# Fitting a nanobody to a mixed hydrophobic and polar surface

Exposed leucines sit beside charged and amide side chains at this site, so a binder must cover hydrocarbon without stranding polar groups. The target is a DUF4286 domain-containing protein from Arcticibacterium luteifluviistationis, and the binder is a nanobody.

Target sequence: MILHLILSSFTFSIEYSHALLFENSLNTEIVPFLNSLEEVKSLKLYKLITDIETGGQNLSLQIFLENMDKHKSIEANHKAKILSILDAKFAGKYVYFQSLLEEI

Starting nanobody: QVQLVESGGGLVQAGDSLRLSCAASGRTSSIYGMAWFRQAPGKEREFVAAIRWSGGSTYYADSVRGRFTISKDNAKNTVNLRMNSLKSEDTAIYYCAAYVLSSSSTKSYPDLEIYWGQGTQVTVSS

Co-folded model of the target and the binder:
């Protein structure tokens, strides 16, 4: 059986002044919440270290999912809570881009 | 409670280098990270650089990346800022900040409290 894992990737750009606070919130609020979800197979959090001028610190939250149904479940049931947690502290201080990738 | 004392400021010429130090005392075992901010006259305080205490990950504002280097000495509870290729635009009061894990939190996760030093003046003449 061939399994094609799905990667739901959030790329955040956070104002530099709030980067450590944002990182702490991801590690202590978002990651534990996501790890508690049965939809989530695993996840990784990364900081952009390439020396480019982006106007903010980029962080990548990579959510590994078994299939598209798990992704759709997160979008329908959990994404709003993730954003609500972040917006409570960081509204107006970050933007994000979400991409969806299939293992090949 | 964390107290921060900056040192190393002064008057230098454009193109010069300068090293700032910040010593932390008090509840230092709970330091999550340390940072430098700066404030020029008539401007808002702006971020310069930060370092995470565990692992040493570093963060830089675009305006200083490649010229400034933040480093730490965990044993001495100090953070340093090496400033190379200084410009007149770097003139400011430089403030040390510490991000400290709350010891009294009743939440399921620790919050960060921010403590500030009194600042050290850096003046770059052209």
């Amino acid at each position: 059986m061939i399994l094609h894992l799905i990667l739901s990737s959030f790329t955040f750009s956070i104002e530099y002044s709030h980067a450590l606070l944002f990182e702490n919130s991801l590690n202590t609020e978002i990651v534990p919440f996501l790890n508690s979800l049965e939809e989530v197979k695993s996840l990784k959090l990364y900081k952009l270290i390439t020396d480019i001028e982006t106007g903010g610190q980029n962080l990548s939250l990579q959510i590994f999912l078994e299939n598209m149904d798990k992704h759709k479940s997160i979008e329908a049931n959990h994404k709003a809570k993730i954003l609500s947690i972040l917006d409570a502290k960081f509204a107006g201080k970050y933007v994000y881009f979400q991409s969806l990738l299939e293992e090949i | 409670q964390v107290q921060l004392v900056e040192s190393g400021g002064g008057l230098v010429q454009a193109g010069d280098s300068l090293r700032l130090s910040c010593a932390a005392s008090g509840r230092t075992s709970s330091i999550y990270g340390m940072a430098w901010f700066r404030q020029a006259p008539g401007k808002e305080r702006e971020f310069v650089a930060a370092i995470r205490w565990s692992g040493g990950s570093t963060y830089y504002a675009d305006s200083v990346r490649g010229r400034f280097t933040i480093s730490k000495d965990n044993a001495k509870n100090t953070v340093n800022l090496r400033m190379n290729s200084l410009k007149s635009e770097d003139t400011a009061i430089y403030y040390c900040a510490a991000y400290v894990l709350s010891s009294s939190s009743t939440k399921s996760y620790p919050d960060l409290e921010i403590y500030w030093g009194q600042g050290t003046q850096v003046t770059v003449s052209s």

All structures and binding outcomes here are computed, not measured. Numbering runs sequentially along each chain, not by an antibody scheme. Each variant mutates the nanobody and is compared with the parent sequence, the best design so far.

## Variant 1

How does predicted binding shift, if at all, with Y32I, R52Y and G55S?

Result: It shifts upward. In CDR2, Y52 trades arginine's salt bridge with target E23 for packing against L20, E23 and N24 and a hydrogen bond to N24. Binder S55 and S57 now hydrogen-bond to E23, while I32 in CDR1 retains only its N24 contact. No single mutation can be credited, and all three enter the parent sequence.

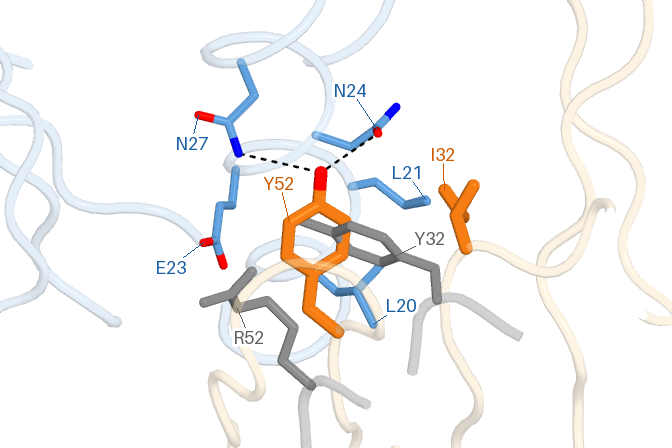
R52Y and Y32I near target L20, E23 and N24, with old side chains gray, new ones orange and target residues blue. Only one of the repeated predictions is pictured each time, with dashes for its possible hydrogen bonds; the text follows the consensus of the predictions, so the two can differ.

## Variant 2

Is modelled binding worse or better with T58I?

Result: Much worse, and no reliable pose emerges. T58 in CDR2 makes a backbone hydrogen bond to target K47. Isoleucine could too, so that contact does not explain the loss.

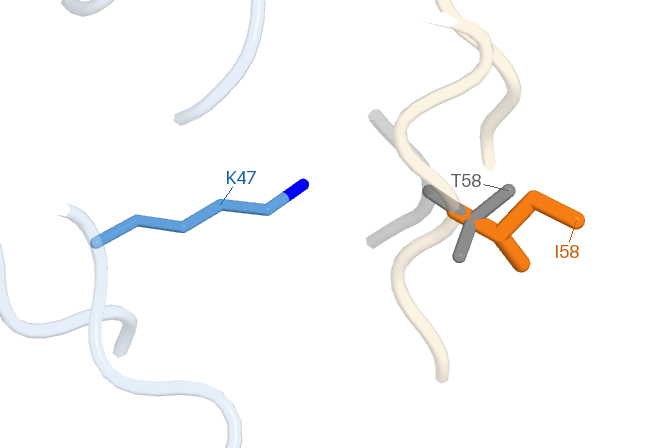
T58I beside target K47.

## Variant 3

Is L112I a predicted improvement over the parent sequence?

Result: Yes, an improvement, and it is carried forward. Both side chains pack against target L21 from CDR3. The contact is unchanged, but branching nearer the backbone may improve the fit or steady the loop.

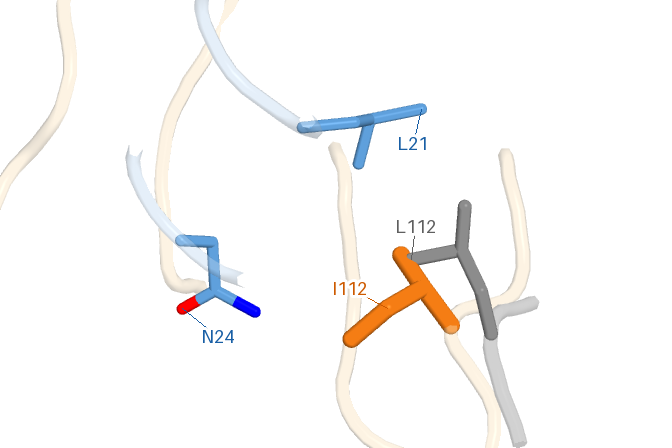
L112I near target L21 and N24.

## Variant 4

Would the nanobody be expected to bind better or worse after Y99F?

Result: Far worse. This CDR3 ring still rests on target L20 and L21, but binder Y52 loses a hydrogen bond to target N27 present in the parent, and binder Y109 leaves target E29. The hydroxyl may help organize the surrounding loops.

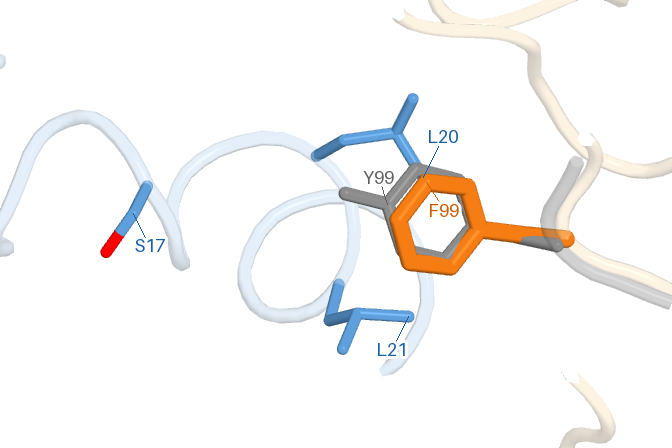
Y99F near target S17, L20 and L21.

## Variant 5

Are Y52G, Y59P and Y99N likely to make the modelled binder stickier?

Result: No, likely much less sticky, with no dependable pose. All three tyrosines cover target L20 in the parent, and Y59 in CDR2 also contacts target A19, K47 and Q57 and hydrogen-bonds to E23. Removing the rings together probably strips away the interface's core.

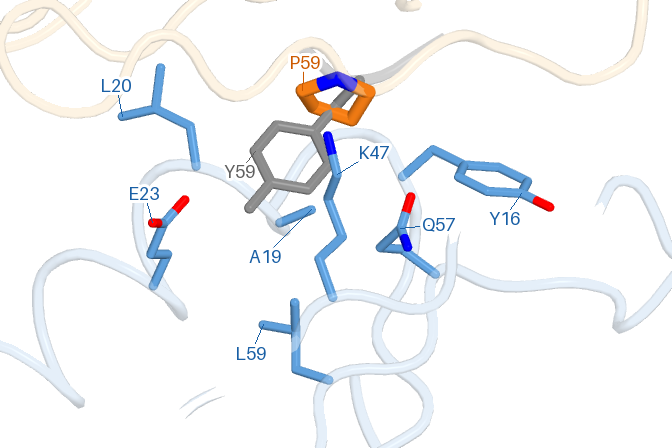
Y59P, laid onto the parent's pose, near target A19, L20, E23, K47 and Q57.

## Variant 6

Is predicted binding improved by I51L, Y59R and Y99P?

Result: It appears not; binding worsens sharply and the pose is uncertain. I51 in CDR2 only grazes target L20, so losing the two rings that cover it is the likelier cause, though none of the mutations is isolated.

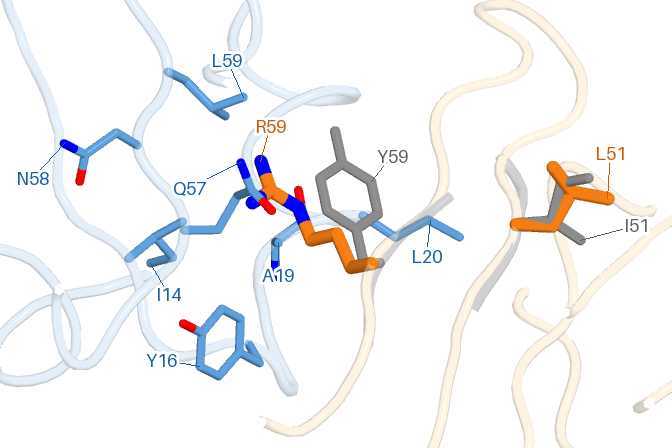
Y59R and I51L, laid onto the parent's pose, near target Y16, A19, L20 and Q57.

## Variant 7

Which way, if any, does Y52K shift predicted binding?

Result: Steeply downward, with no trustworthy pose. Lysine might pair with target E23, but a flexible chain seems a poor substitute for a ring that covers L20 and hydrogen-bonds to N24 and N27.

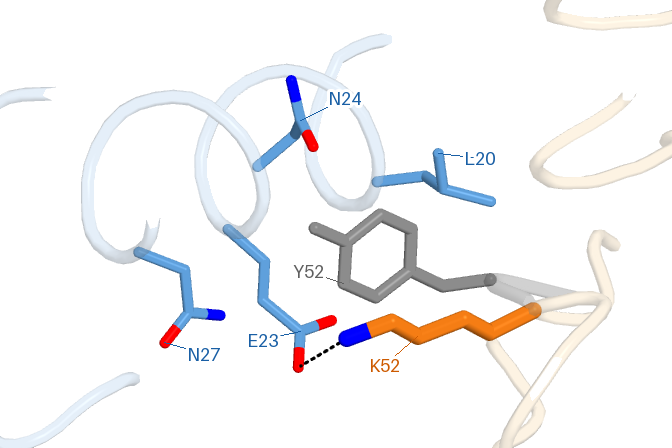
Y52K near target L20, E23, N24 and N27.

## Variant 8

Is computed binding worse or better with I112F?

Result: Much worse. Phenylalanine still touches target L21, so the contacts offer no explanation. The ring may be too bulky for this position.

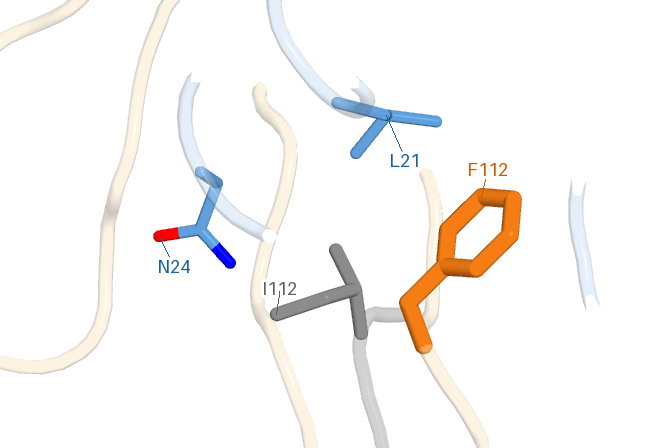
I112F near target L21 and N24.

## Variant 9

Does L101E improve on the parent sequence in the prediction?

Result: Yes, and it joins the parent sequence. Neither residue at this CDR3 position makes a lasting target contact, so any benefit is presumably indirect, perhaps through loop shape or charge.

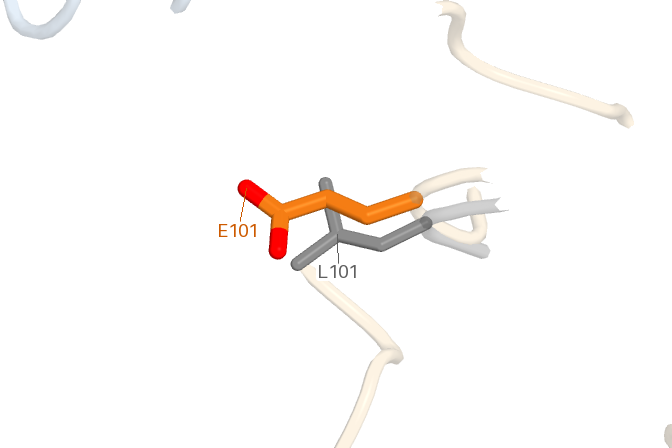
L101E, with no target residue close enough to be drawn.

## Variant 10

Would the modelled nanobody bind better or worse after I32Y, Y52R and I112L?

Result: Far worse. These reversions restore the salt bridge to target E23 and some packing on L20 and N24. However, position 52 loses its L20 contact and its bonds to N24 and N27, and binder S55 and S57 release E23. The salt bridge apparently cannot compensate.

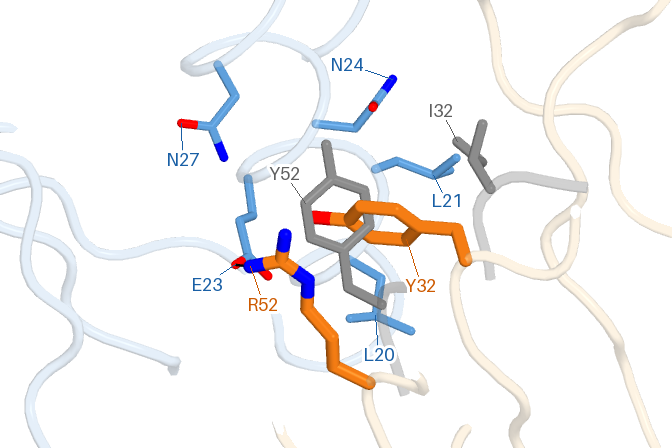
Y52R and I32Y near target L20, E23, N24 and N27.

## Variant 11

Are Y52M, S57D and T58N expected to make the binder stickier?

Result: No, likely less sticky. Binder N58 keeps the backbone bond to target K47, and M52 keeps tyrosine's packing but not its hydrogen bonds. Binder D57 puts a negative charge beside target E23, which also loses its bond from binder S55. Repulsion and lost bonds may both contribute.

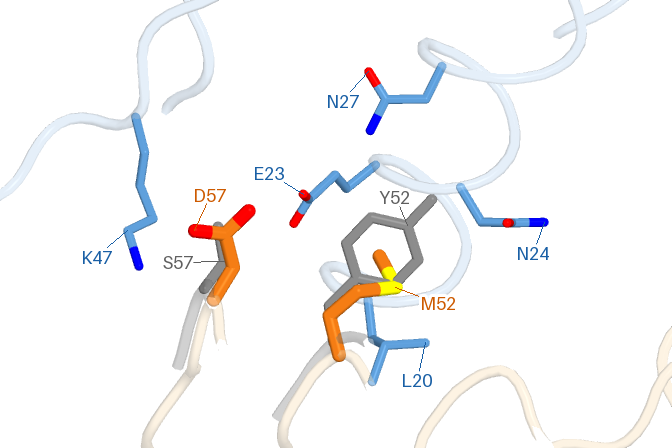
Y52M and S57D near target L20, E23, N24, N27 and K47.

## Variant 12

Is the binder predicted to be improved by G33S?

Result: It appears not; binding worsens greatly and no clear pose forms. G33 in CDR1 just brushes target L20. Even a small side chain may crowd this spot or disturb the backbone.

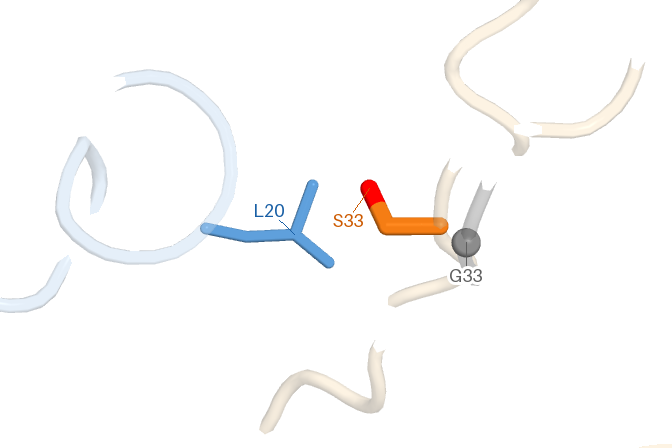
G33S, laid onto the parent's pose, beside target L20.

## Variant 13

How does modelled binding shift with Y52M, Y59N and I112L?

Result: It shifts far downward, and the nanobody docks differently. M52 loses target E23, and L112 moves from target L21 to K89. N59 touches target L20 and bonds to the Y16 backbone, but lacks tyrosine's wider reach. The lost rings may have fixed the orientation.

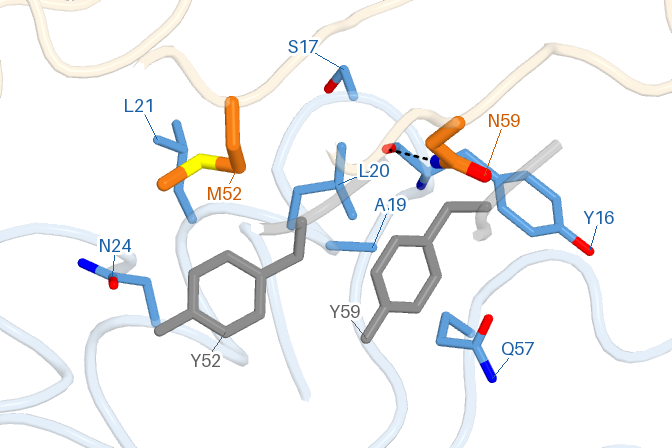
Y59N and Y52M near target Y16, L20, L21 and N24.

## Variant 14

Is predicted binding worse or better with I112V?

Result: Neither; it is about the same, and the parent keeps I112. Valine also packs against target L21. Like isoleucine, it branches at the beta carbon, which may explain why both fare better than leucine or phenylalanine.

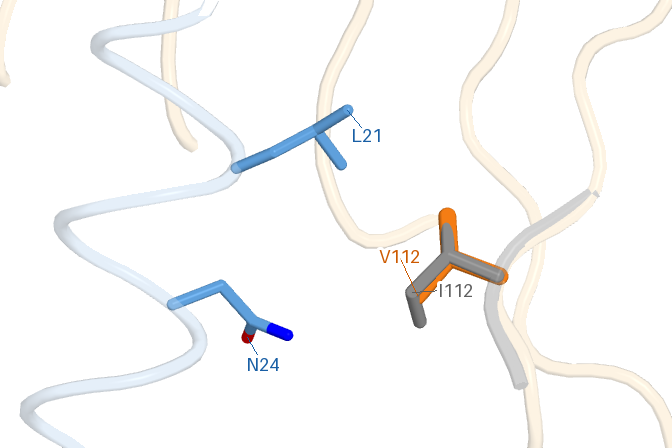
I112V near target L21 and N24.

## Variant 15

Is S57F a computed improvement over the parent sequence?

Result: No, it is a large step backward, without a credible pose. Phenylalanine cannot replace serine's hydrogen bond to target E23, and its bulk probably crowds CDR2.

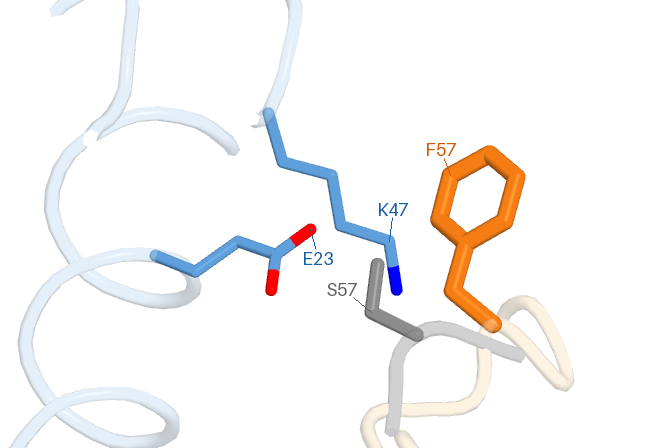
S57F near target E23 and K47.

## Variant 16

Should predicted binding be better or worse after Y52K, T58S and Y109R?

Result: Much worse. Binder S58 keeps the backbone bond to target K47, and salt bridges form from binder K52 and R65 to target E23 and D51, respectively. Yet position 52 leaves L20, N24 and N27, binder S55 and S57 release E23, and R109 in CDR3 only skims target E29. Charge pairing seems insufficient.

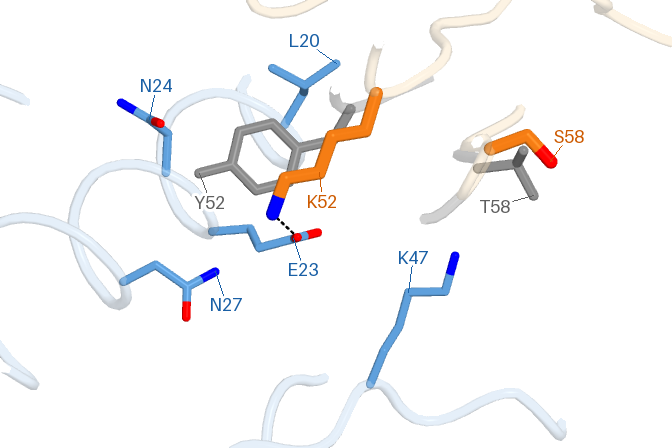
Y52K and T58S near target L20, E23, N24, N27 and K47.

## Variant 17

Is Y52R likely to make the modelled nanobody stickier?

Result: No, likely far less sticky. Arginine touches target L20 and forms a salt bridge with E23, but abandons N24 and N27, while binder S55 and S57 lose their bonds to E23. This single mutation shows that the parent depends on tyrosine here, plausibly for that whole network.

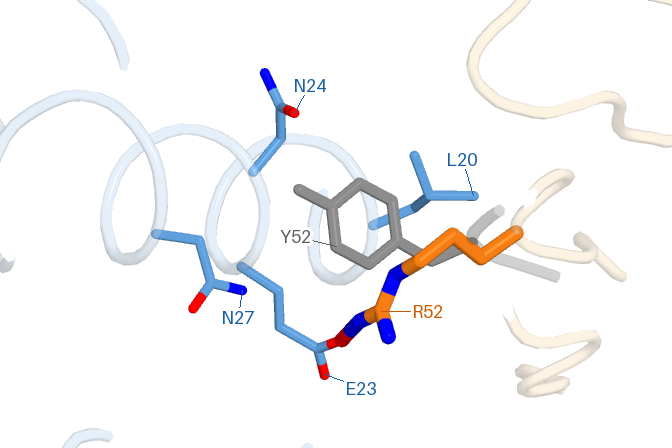
Y52R near target L20, E23, N24 and N27.

## Variant 18

Is expected binding improved by Y52K, S103D and Y109G?

Result: It appears not; binding worsens greatly. K52 keeps tyrosine's packing partners and pairs with target E23, but loses the bonds to N24 and N27. G109 gives up target E29, and position 103 in CDR3 has no stable contact before or after. Y52K is already very costly alone, so the other effects are unclear.

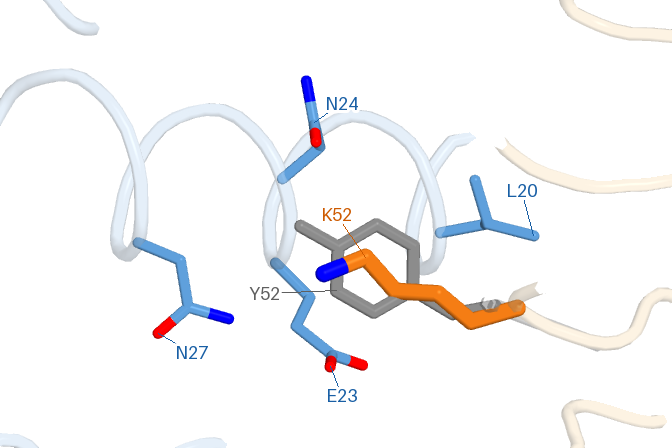
Y52K near target L20, E23, N24 and N27.

## What this target wants

The best design is variant 9, which carries Y32I, R52Y, G55S, L101E and L112I. It is predicted to bind far better than the starting nanobody, with a confidently modelled interface.

Final sequence: QVQLVESGGGLVQAGDSLRLSCAASGRTSSIIGMAWFRQAPGKEREFVAAIYWSSGSTYYADSVRGRFTISKDNAKNTVNLRMNSLKSEDTAIYYCAAYVESSSSTKSYPDIEIYWGQGTQVTVSS

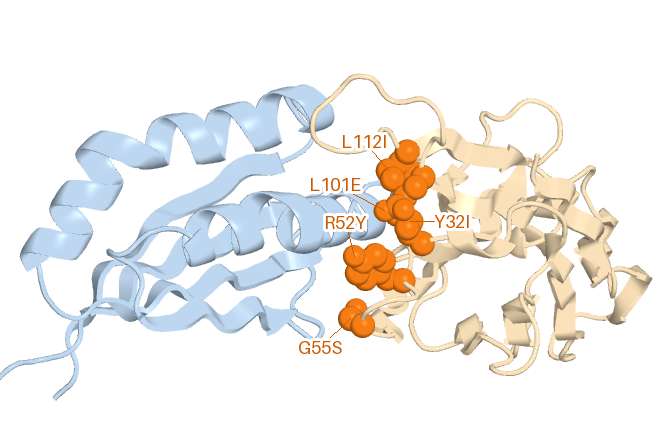
The final complex, with the target pale blue, the binder pale orange and side chains that differ from the start as orange spheres.

The predictions favor tyrosines at binder positions 52, 59 and 99 around the target's helical L20. Y52 also bonds to target N24 and N27, and Y99 needs its hydroxyl; Y59 is only ever replaced alongside other mutations, so its case is less direct. Target E23 is best met by neutral hydroxyls from binder S55, S57 and Y59, and target L21 by isoleucine or valine at binder position 112.

Binder T58 holds target K47 through a backbone bond, Y109 rests on target E29, and framework residues F47, D62 and R65 surround target Y16. Glutamate is favored over leucine at binder position 101, despite making no steady contact.

On the binder, the predictions argue against lysine or arginine at 52, phenylalanine at 57 or 112, isoleucine at 58, serine in place of G33 and, more tentatively, a negative charge at 57.